Q: Which surface of the target does this minibinder cover? The target is an exonuclease from a Thermoprotei archaeon.

Target sequence: MALEKLTVVLHNAHGVEIVKQMARLVYGFGLSLFVLSKPTSAAAQTGVPEVHRLAFKLGKGLLVVPDVNDALELIKPSEALFFVEKSRGELFSEEEVVSKLREGGVVAFFFSGSEPGFSSKELEVGKPVHLGTPGEIGCIGSAAIALHRTVKRLSEEV

Starting binder: MSVPFEIFRIYKEAKSADDLLKRLKETFGDRVKELEDRSKYEGKAFEIKYKGHRIVLAYDDEKESALYLVEPLKR

This is the structural model for those sequences.
Amino acid sequence: MALEKLTVVLHNAHGVEIVKQMARLVYGFGLSLFVLSKPTSAAAQTGVPEVHRLAFKLGKGLLVVPDVNDALELIKPSEALFFVEKSRGELFSEEEVVSKLREGGVVAFFFSGSEPGFSSKELEVGKPVHLGTPGEIGCIGSAAIALHRTVKRLSEEV
Amino acid sequence: MSVPFEIFRIYKEAKSADDLLKRLKETFGDRVKELEDRSKYEGKAFEIKYKGHRIVLAYDDEKESALYLVEPLKR
């Protein structure tokens, strides 16, 4: 199923709750794989073990990698979308994402788990996009919108 | 090849832990081994080494569940 080639990467999270909330969101939308890039502090010490247990219970996958480039090396996505504020990215197109998924490509959505968000250097390795929201809504809300629009569009006829 | 998605595809096709090992070896060759210490995992556990990463996969024939974790090998 095309949805099984979509994954979410949460980068640079520091807290437990954001990691747990993202994992529940990702697995709840039916994705098989959740990726944590460069978790630190309580996210690494407490969040990772808790999500590991959740993934095991649900028969889902969890990857923990040192940084964005390690995620890209293992996932090898056809498209790597980095969700950023409006001034730094193009408008997100679920149509383009679904097209890639239907072709059998792998798509990865990257979200920053902390402030400040992605550096300019980090954005060089992917495609910066934004959701067109009036203001900042945080990574959980952004992931929910991106996933919902993608899943909804994927269920529709071409 | 997307390593995590390929492992998940192999996992979904496997009919048993022994079948899973066979299929993993077909893709990853000698980079795959069964872990003898099963105290940390339910069922059987396998390790795959790929480009400086260590991927661990657990499989339980009775539950047909699988889980994997990439432990970073710092570069």

A: It covers an exposed strand around target Leu62 to Val65, the neighboring helices, and a hydrophobic patch including Leu33, Leu74 and Ile75. The binder's fourth strand pairs with that strand, and its first helix lies over the patch. All structures and binding outcomes here are computed, with no experiments behind them.

Q: Binder Pro4 touches target Leu33, Leu63, Leu74 and Ile75, and binder Pro72 meets target Pro66. What happens to binding with P4W and P72W?

A: It likely goes far down, and no reliable pose emerges. Tryptophan may be too bulky for the patch, though either swap could be responsible.

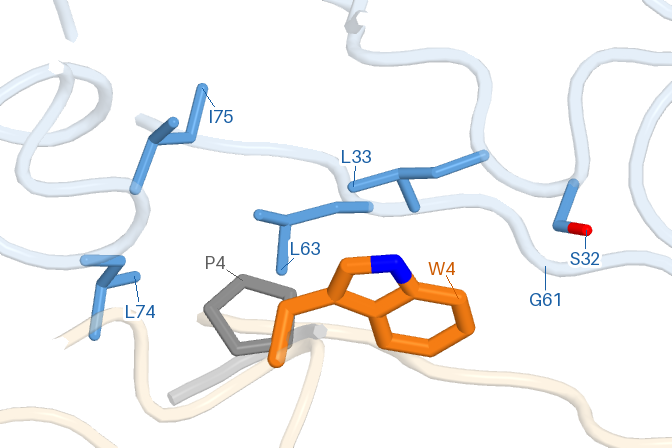
P4W near target Leu33 and Leu74, with the old side chain gray, the new one orange and target residues blue. In every panel, a dashed line is a polar contact in that particular model; some don't hold up in repeat predictions, and the text doesn't count them.

Q: Would P4Y alone, on that same patch, bind better or worse than the start?

A: Far worse, by prediction, again without a settled pose. The site probably suits proline's compact ring and lacks room for an aromatic.

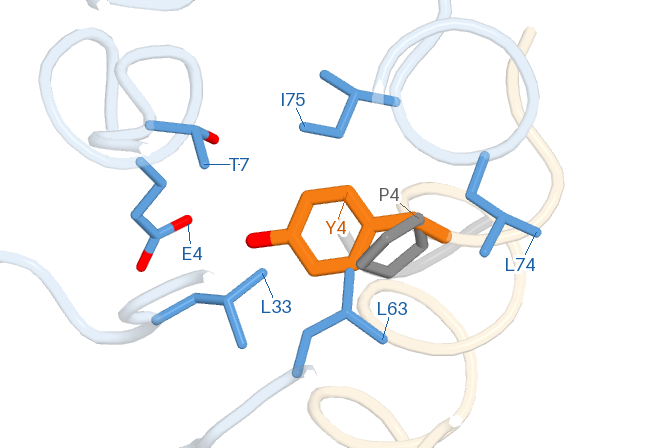
P4Y near target Leu33, Leu63 and Ile75.

Q: Binder Lys51 sits near the like-charged target Lys76. Binder Tyr68 pairs backbones with target Leu62 and touches Leu63. Is binding better after K51P and Y68R?

A: No, it's predicted to be worse. Pro51 makes no lasting contact, while Arg68 hydrogen-bonds to target His52 and loses the strand pairing. That loss may outweigh any relief from repulsion.

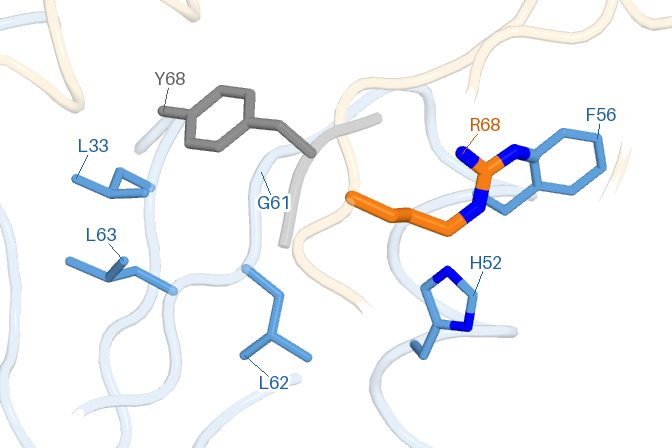
Y68R near target His52, Leu62 and Leu63.

Q: Binder Lys12 has no stable contact, while His53 hydrogen-bonds to target Asp70 and touches Glu73 and Leu74. Would K12A with H53F disrupt binding?

A: Yes, severely in the model, leaving no dependable pose. Phenylalanine cannot make histidine's hydrogen bond, which may contribute.

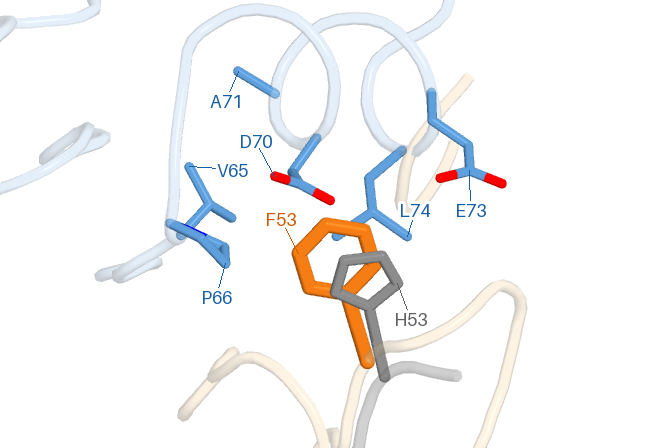
H53F laid onto the earlier pose, near target Asp70, Glu73 and Leu74.

Q: Binder Phe5 nestles among target Glu4, Lys5, Thr7, Leu33 and Val106. Does the F5Q variant outperform the start?

A: No, it's predicted to underperform badly, with no convincing placement. Polar glutamine probably cannot replace the ring's broad nonpolar surface.

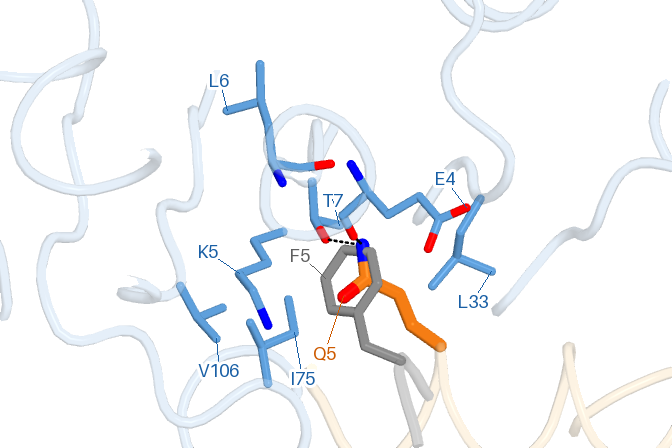
F5Q near target Thr7, Leu33 and Val106.

Q: Binder Tyr11, in the first helix, and Lys40, in a loop, make no lasting target contact. What happens with Y11M and K40G?

A: Binding likely goes up, making this variant the current lead. Binder Asp60 now touches target Phe56, but neither new residue engages the target, so the cause is unclear.

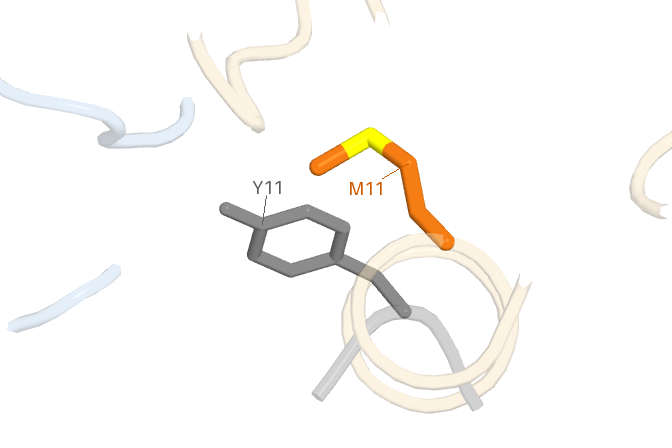
Y11M, with no target residue close enough to draw.

Q: Binder Leu67 rests against target His52 and Leu62. If I order L67Y, should I expect better or worse binding than the current lead?

A: Expect far worse. Tyr67 touches target His52 and Phe56 but leaves Leu62, and the binder's first helix loses some packing. The larger ring may disturb the binder's seating.

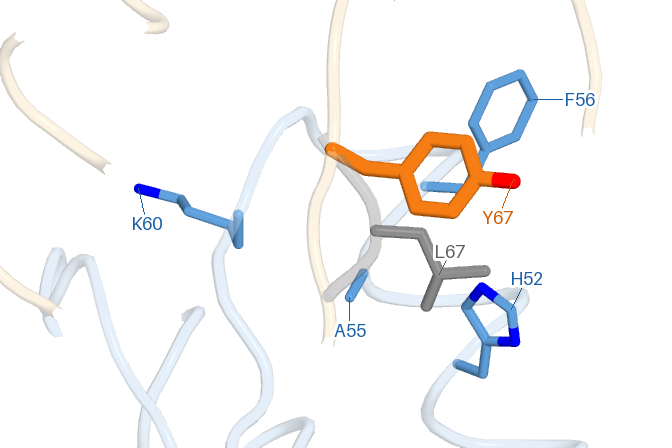
L67Y near target His52 and Phe56, with the old binder laid onto the new pose.

Q: Binder Leu69 touches target Val64. Is binding better after L69N, or not?

A: Not better; the prediction is about unchanged, so the swap is left behind. Asn69 meets target His52 instead, suggesting that leucine is dispensable here.

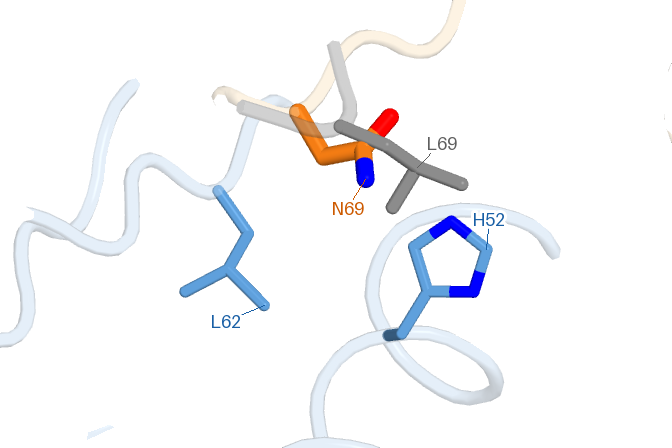
L69N near target His52 and Leu62, overlaid in the new pose.

Q: Binder Phe8 touches target Ser32, Lys60 and Gly61, while binder Glu42 has no regular partner. Would F8H with E42L disrupt binding?

A: Yes, predicted binding drops, and the binder docks differently. His8 hydrogen-bonds to the backbone of target Ala44, and Leu42 meets target Asp70, Glu73 and Leu74. The new leucine may encourage a competing arrangement.

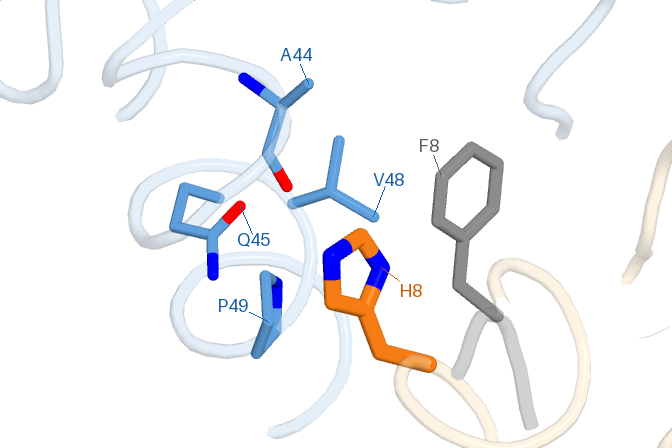
F8H near target Ala44, Val48 and Pro49, overlaid in the new pose.

Q: Binder Phe5 still lies on target Leu33, and binder His53 bonds to target Asp70. Does F5Q with H53Q outperform the current lead?

A: No, it falls far short in the prediction. In a different pose, Gln5 touches target Pro49 and Gln53 hydrogen-bonds to target His52. Losing Phe5 may be enough, given the earlier F5Q variant.

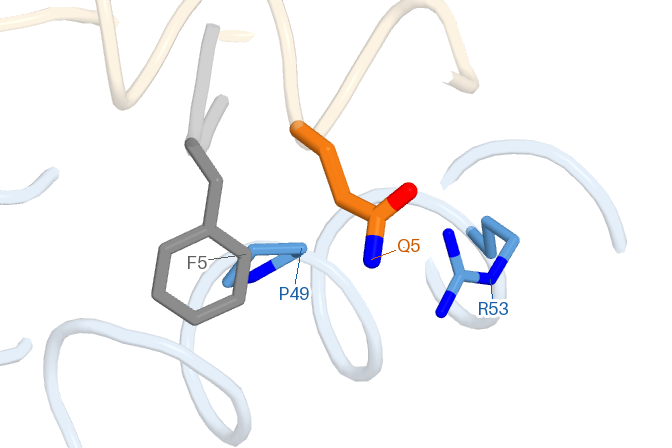
F5Q near target Pro49 and Arg53, overlaid in the new pose.

Q: Binder Lys63, in a loop, leans on target Phe56. What happens with K63Y?

A: Binding likely stays put, and so does the lead. Tyr63 also touches target Phe56, so either a ring or lysine's hydrocarbon stem seems adequate.

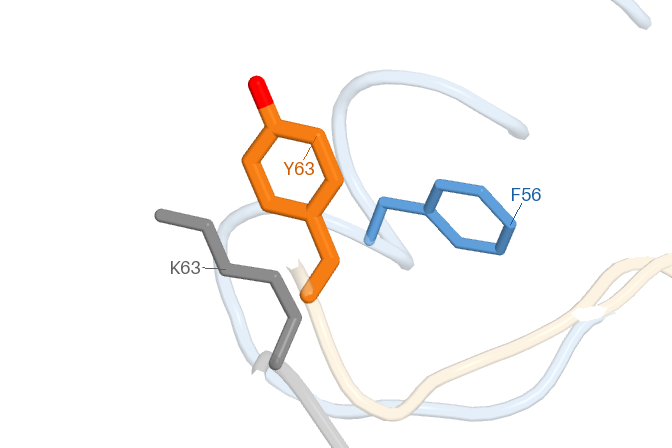
K63Y beside target Phe56.

Q: I'm considering F8Q, replacing the binder ring beside target Ser32, Lys60 and Gly61. Better or worse?

A: Better; predicted binding improves, and this becomes the current lead. Gln8 hydrogen-bonds to the side chain and backbone of target Ser32, probably suiting this polar rim. Binder Lys12 trades a bond to target Gly59 for a salt bridge with Glu4, and binder His53 moves its hydrogen bond from target Asp70 to Glu73.

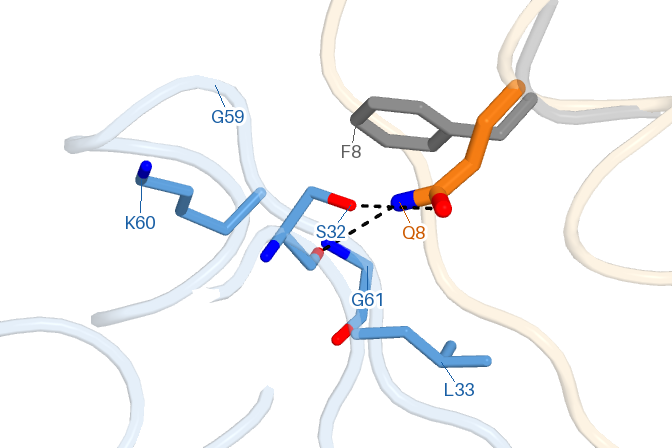
F8Q near target Ser32, Lys60 and Gly61.

Q: Is binding better after L67G removes the binder side chain touching target His52 and Leu62?

A: No, it's computed to be far worse. Gly67 only grazes the target around Phe56, the pose shifts, and binder Gln8 loses a hydrogen bond to target Ser32. Glycine probably sacrifices both packing and strand stiffness.

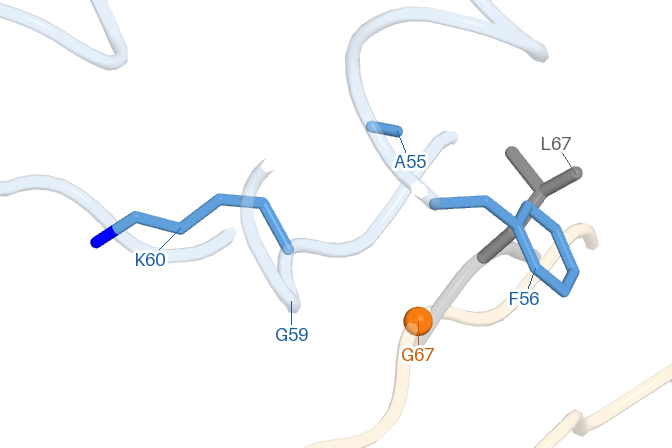
L67G near target Ala55 and Phe56, overlaid in the new pose.

Q: Binder His53 now bonds to target Glu73 and touches Asp70 and Leu74. Would H53Y together with that same L67G disrupt binding?

A: No, modelled binding looks about level with the current lead, which stays. The pose shifts again, with Gly67 scarcely in contact and Tyr53 against target Val65 and Leu74. Tyrosine seems to offset the glycine's cost, perhaps through that hydrophobic packing.

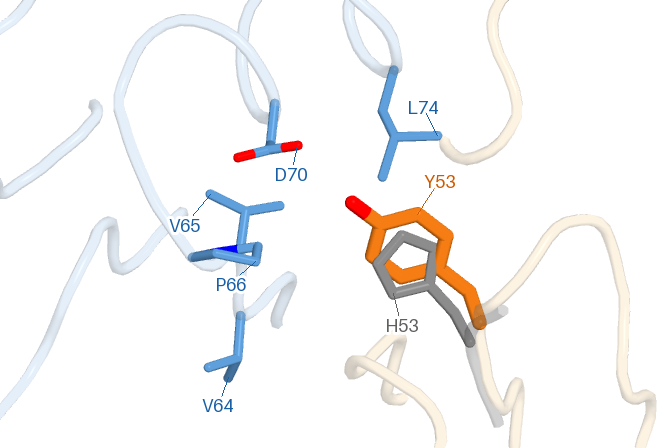
H53Y near target Val65 and Leu74, overlaid in the new pose.

Q: Binder Ser65 touches target Phe56 and Gly59. Binder Tyr68 pairs with target Leu62 and Val64 and covers Leu63. Does S65Q with Y68Q outperform the current lead?

A: No, it's predicted to underperform greatly. Gln65 merely brushes target Gly59, and Gln68 hardly reaches target Leu62. Lost backbone pairing is a plausible cause.

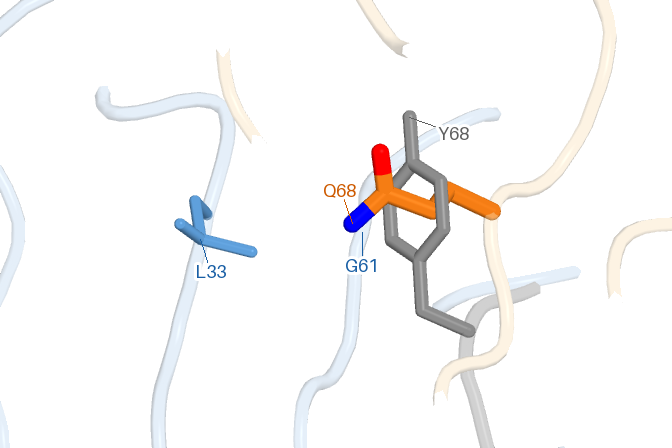
Y68Q near target Leu33 and Gly61, overlaid in the new pose.

Q: What happens with L67S and Y68M, replacing both binder residues that meet target Leu62?

A: Binding likely stays about the same, and neither swap is kept. Ser67 touches target Phe56 and Gly59, while Met68 pairs backbones with target Lys60 and Leu62. This altered pairing may make up for the missing leucine.

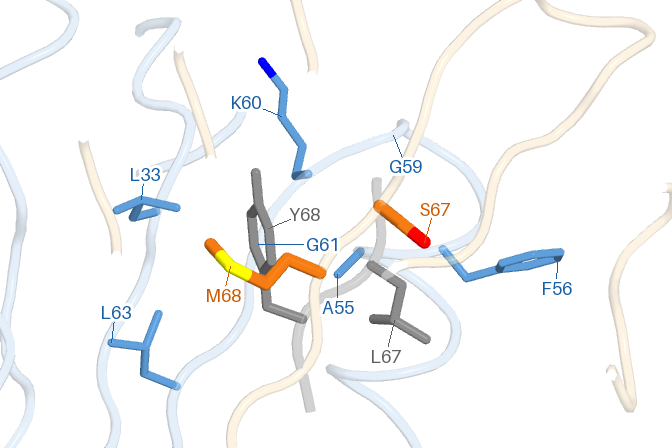
Y68M and L67S near target Phe56, Lys60 and Leu63, overlaid in the new pose.

Q: Binder Lys25, in the second helix, and Gly52, in a loop, lack stable target contacts. Would K25R with G52K bind better or worse?

A: Better, by prediction, and both swaps join the current lead. Lys52 forms a salt bridge with target Glu73, and binder His53 regains its bond to target Asp70. Charge pairing is a plausible reason, though neither swap is tested alone.

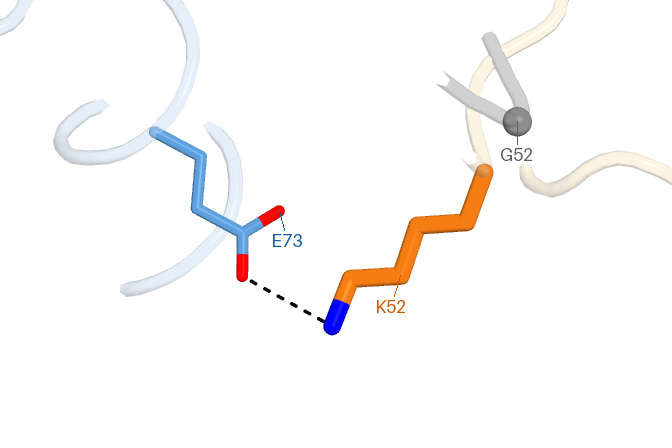
G52K beside target Glu73.

Q: Binder Glu13, in the first helix, has no persistent target contact either. Is binding better after E13K?

A: No, it's predicted to be far worse. Lys13 also has no partner on the target, so the contacts don't explain the drop.

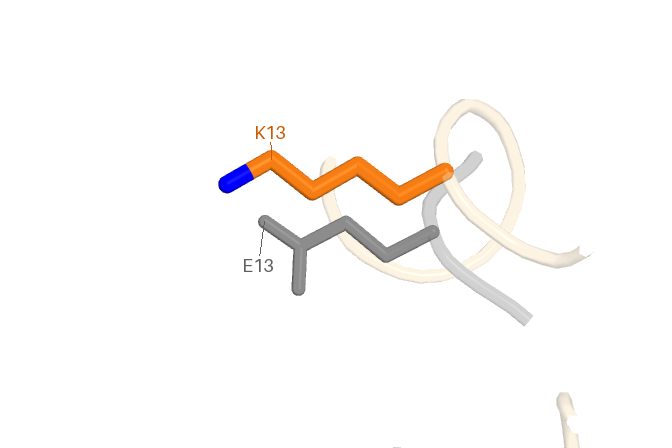
E13K, with no target residue close enough to draw.

Q: Binder Ser65 still touches target Phe56 and Gly59, and binder Leu67 meets target His52 and Leu62. Would S65Q with L67G disrupt binding?

A: Yes, heavily in the model. Gln65 hydrogen-bonds to the backbone of target Lys57, but Gly67 makes only glancing contact. The pose shifts and binder Pro4 loses target Leu63 and Ile75, probably costing more than the new bond supplies.

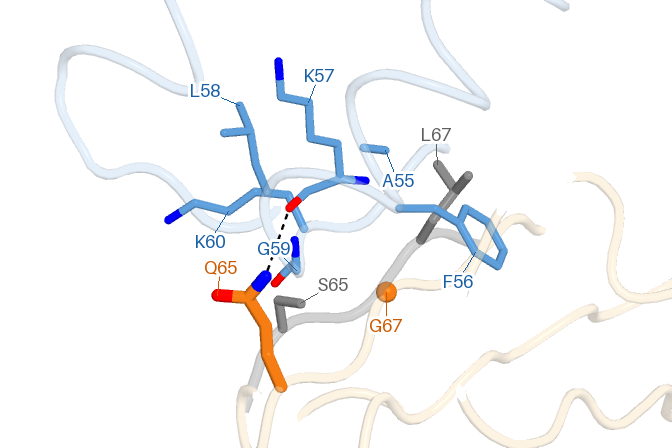
S65Q and L67G near target Phe56, Lys57 and Gly59, overlaid in the new pose.

Q: Which design comes out best overall?

A: The one carrying F8Q, Y11M, K25R, K40G and G52K. It is predicted to bind far better than the start, with a confidently modelled interface.

Final binder: MSVPFEIQRIMKEAKSADDLLKRLRETFGDRVKELEDRSGYEGKAFEIKYKKHRIVLAYDDEKESALYLVEPLKR

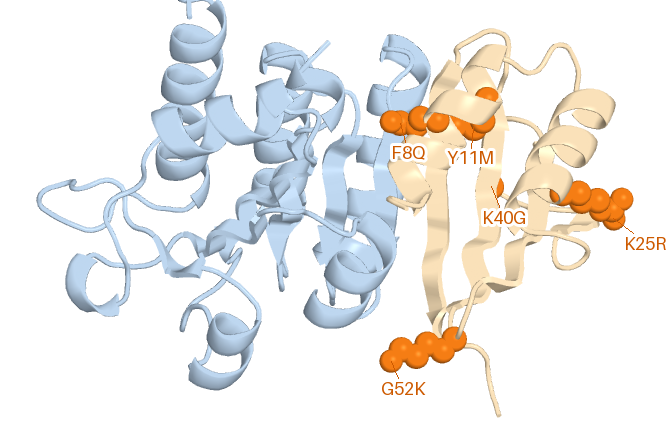
The final complex, with the target pale blue, the binder pale orange and side chains that differ from the start as orange spheres.

Q: What does this target want from a binder?

A: The predictions favor a compact proline at binder position 4 and phenylalanine at 5, covering the hydrophobic patch around target Leu33. They also favor binder residues 66, 68 and 70 pairing backbones with target Lys60, Leu62 and Val64, supported by binder Leu67 and Tyr68.

At the edges they favor polar partners: binder Gln8 for target Ser32, and binder His53, probably with Lys52, for target Asp70 and Glu73. Binder position 63 tolerates tyrosine, and 69 tolerates asparagine.

They argue against large aromatics at binder position 4, glutamine at 5, lysine at 13, and tyrosine or glycine alone at 67. Small residues at 67 hold level only alongside H53Y or Y68M, and the variants that lose backbone pairing at 68 are predicted to bind worse.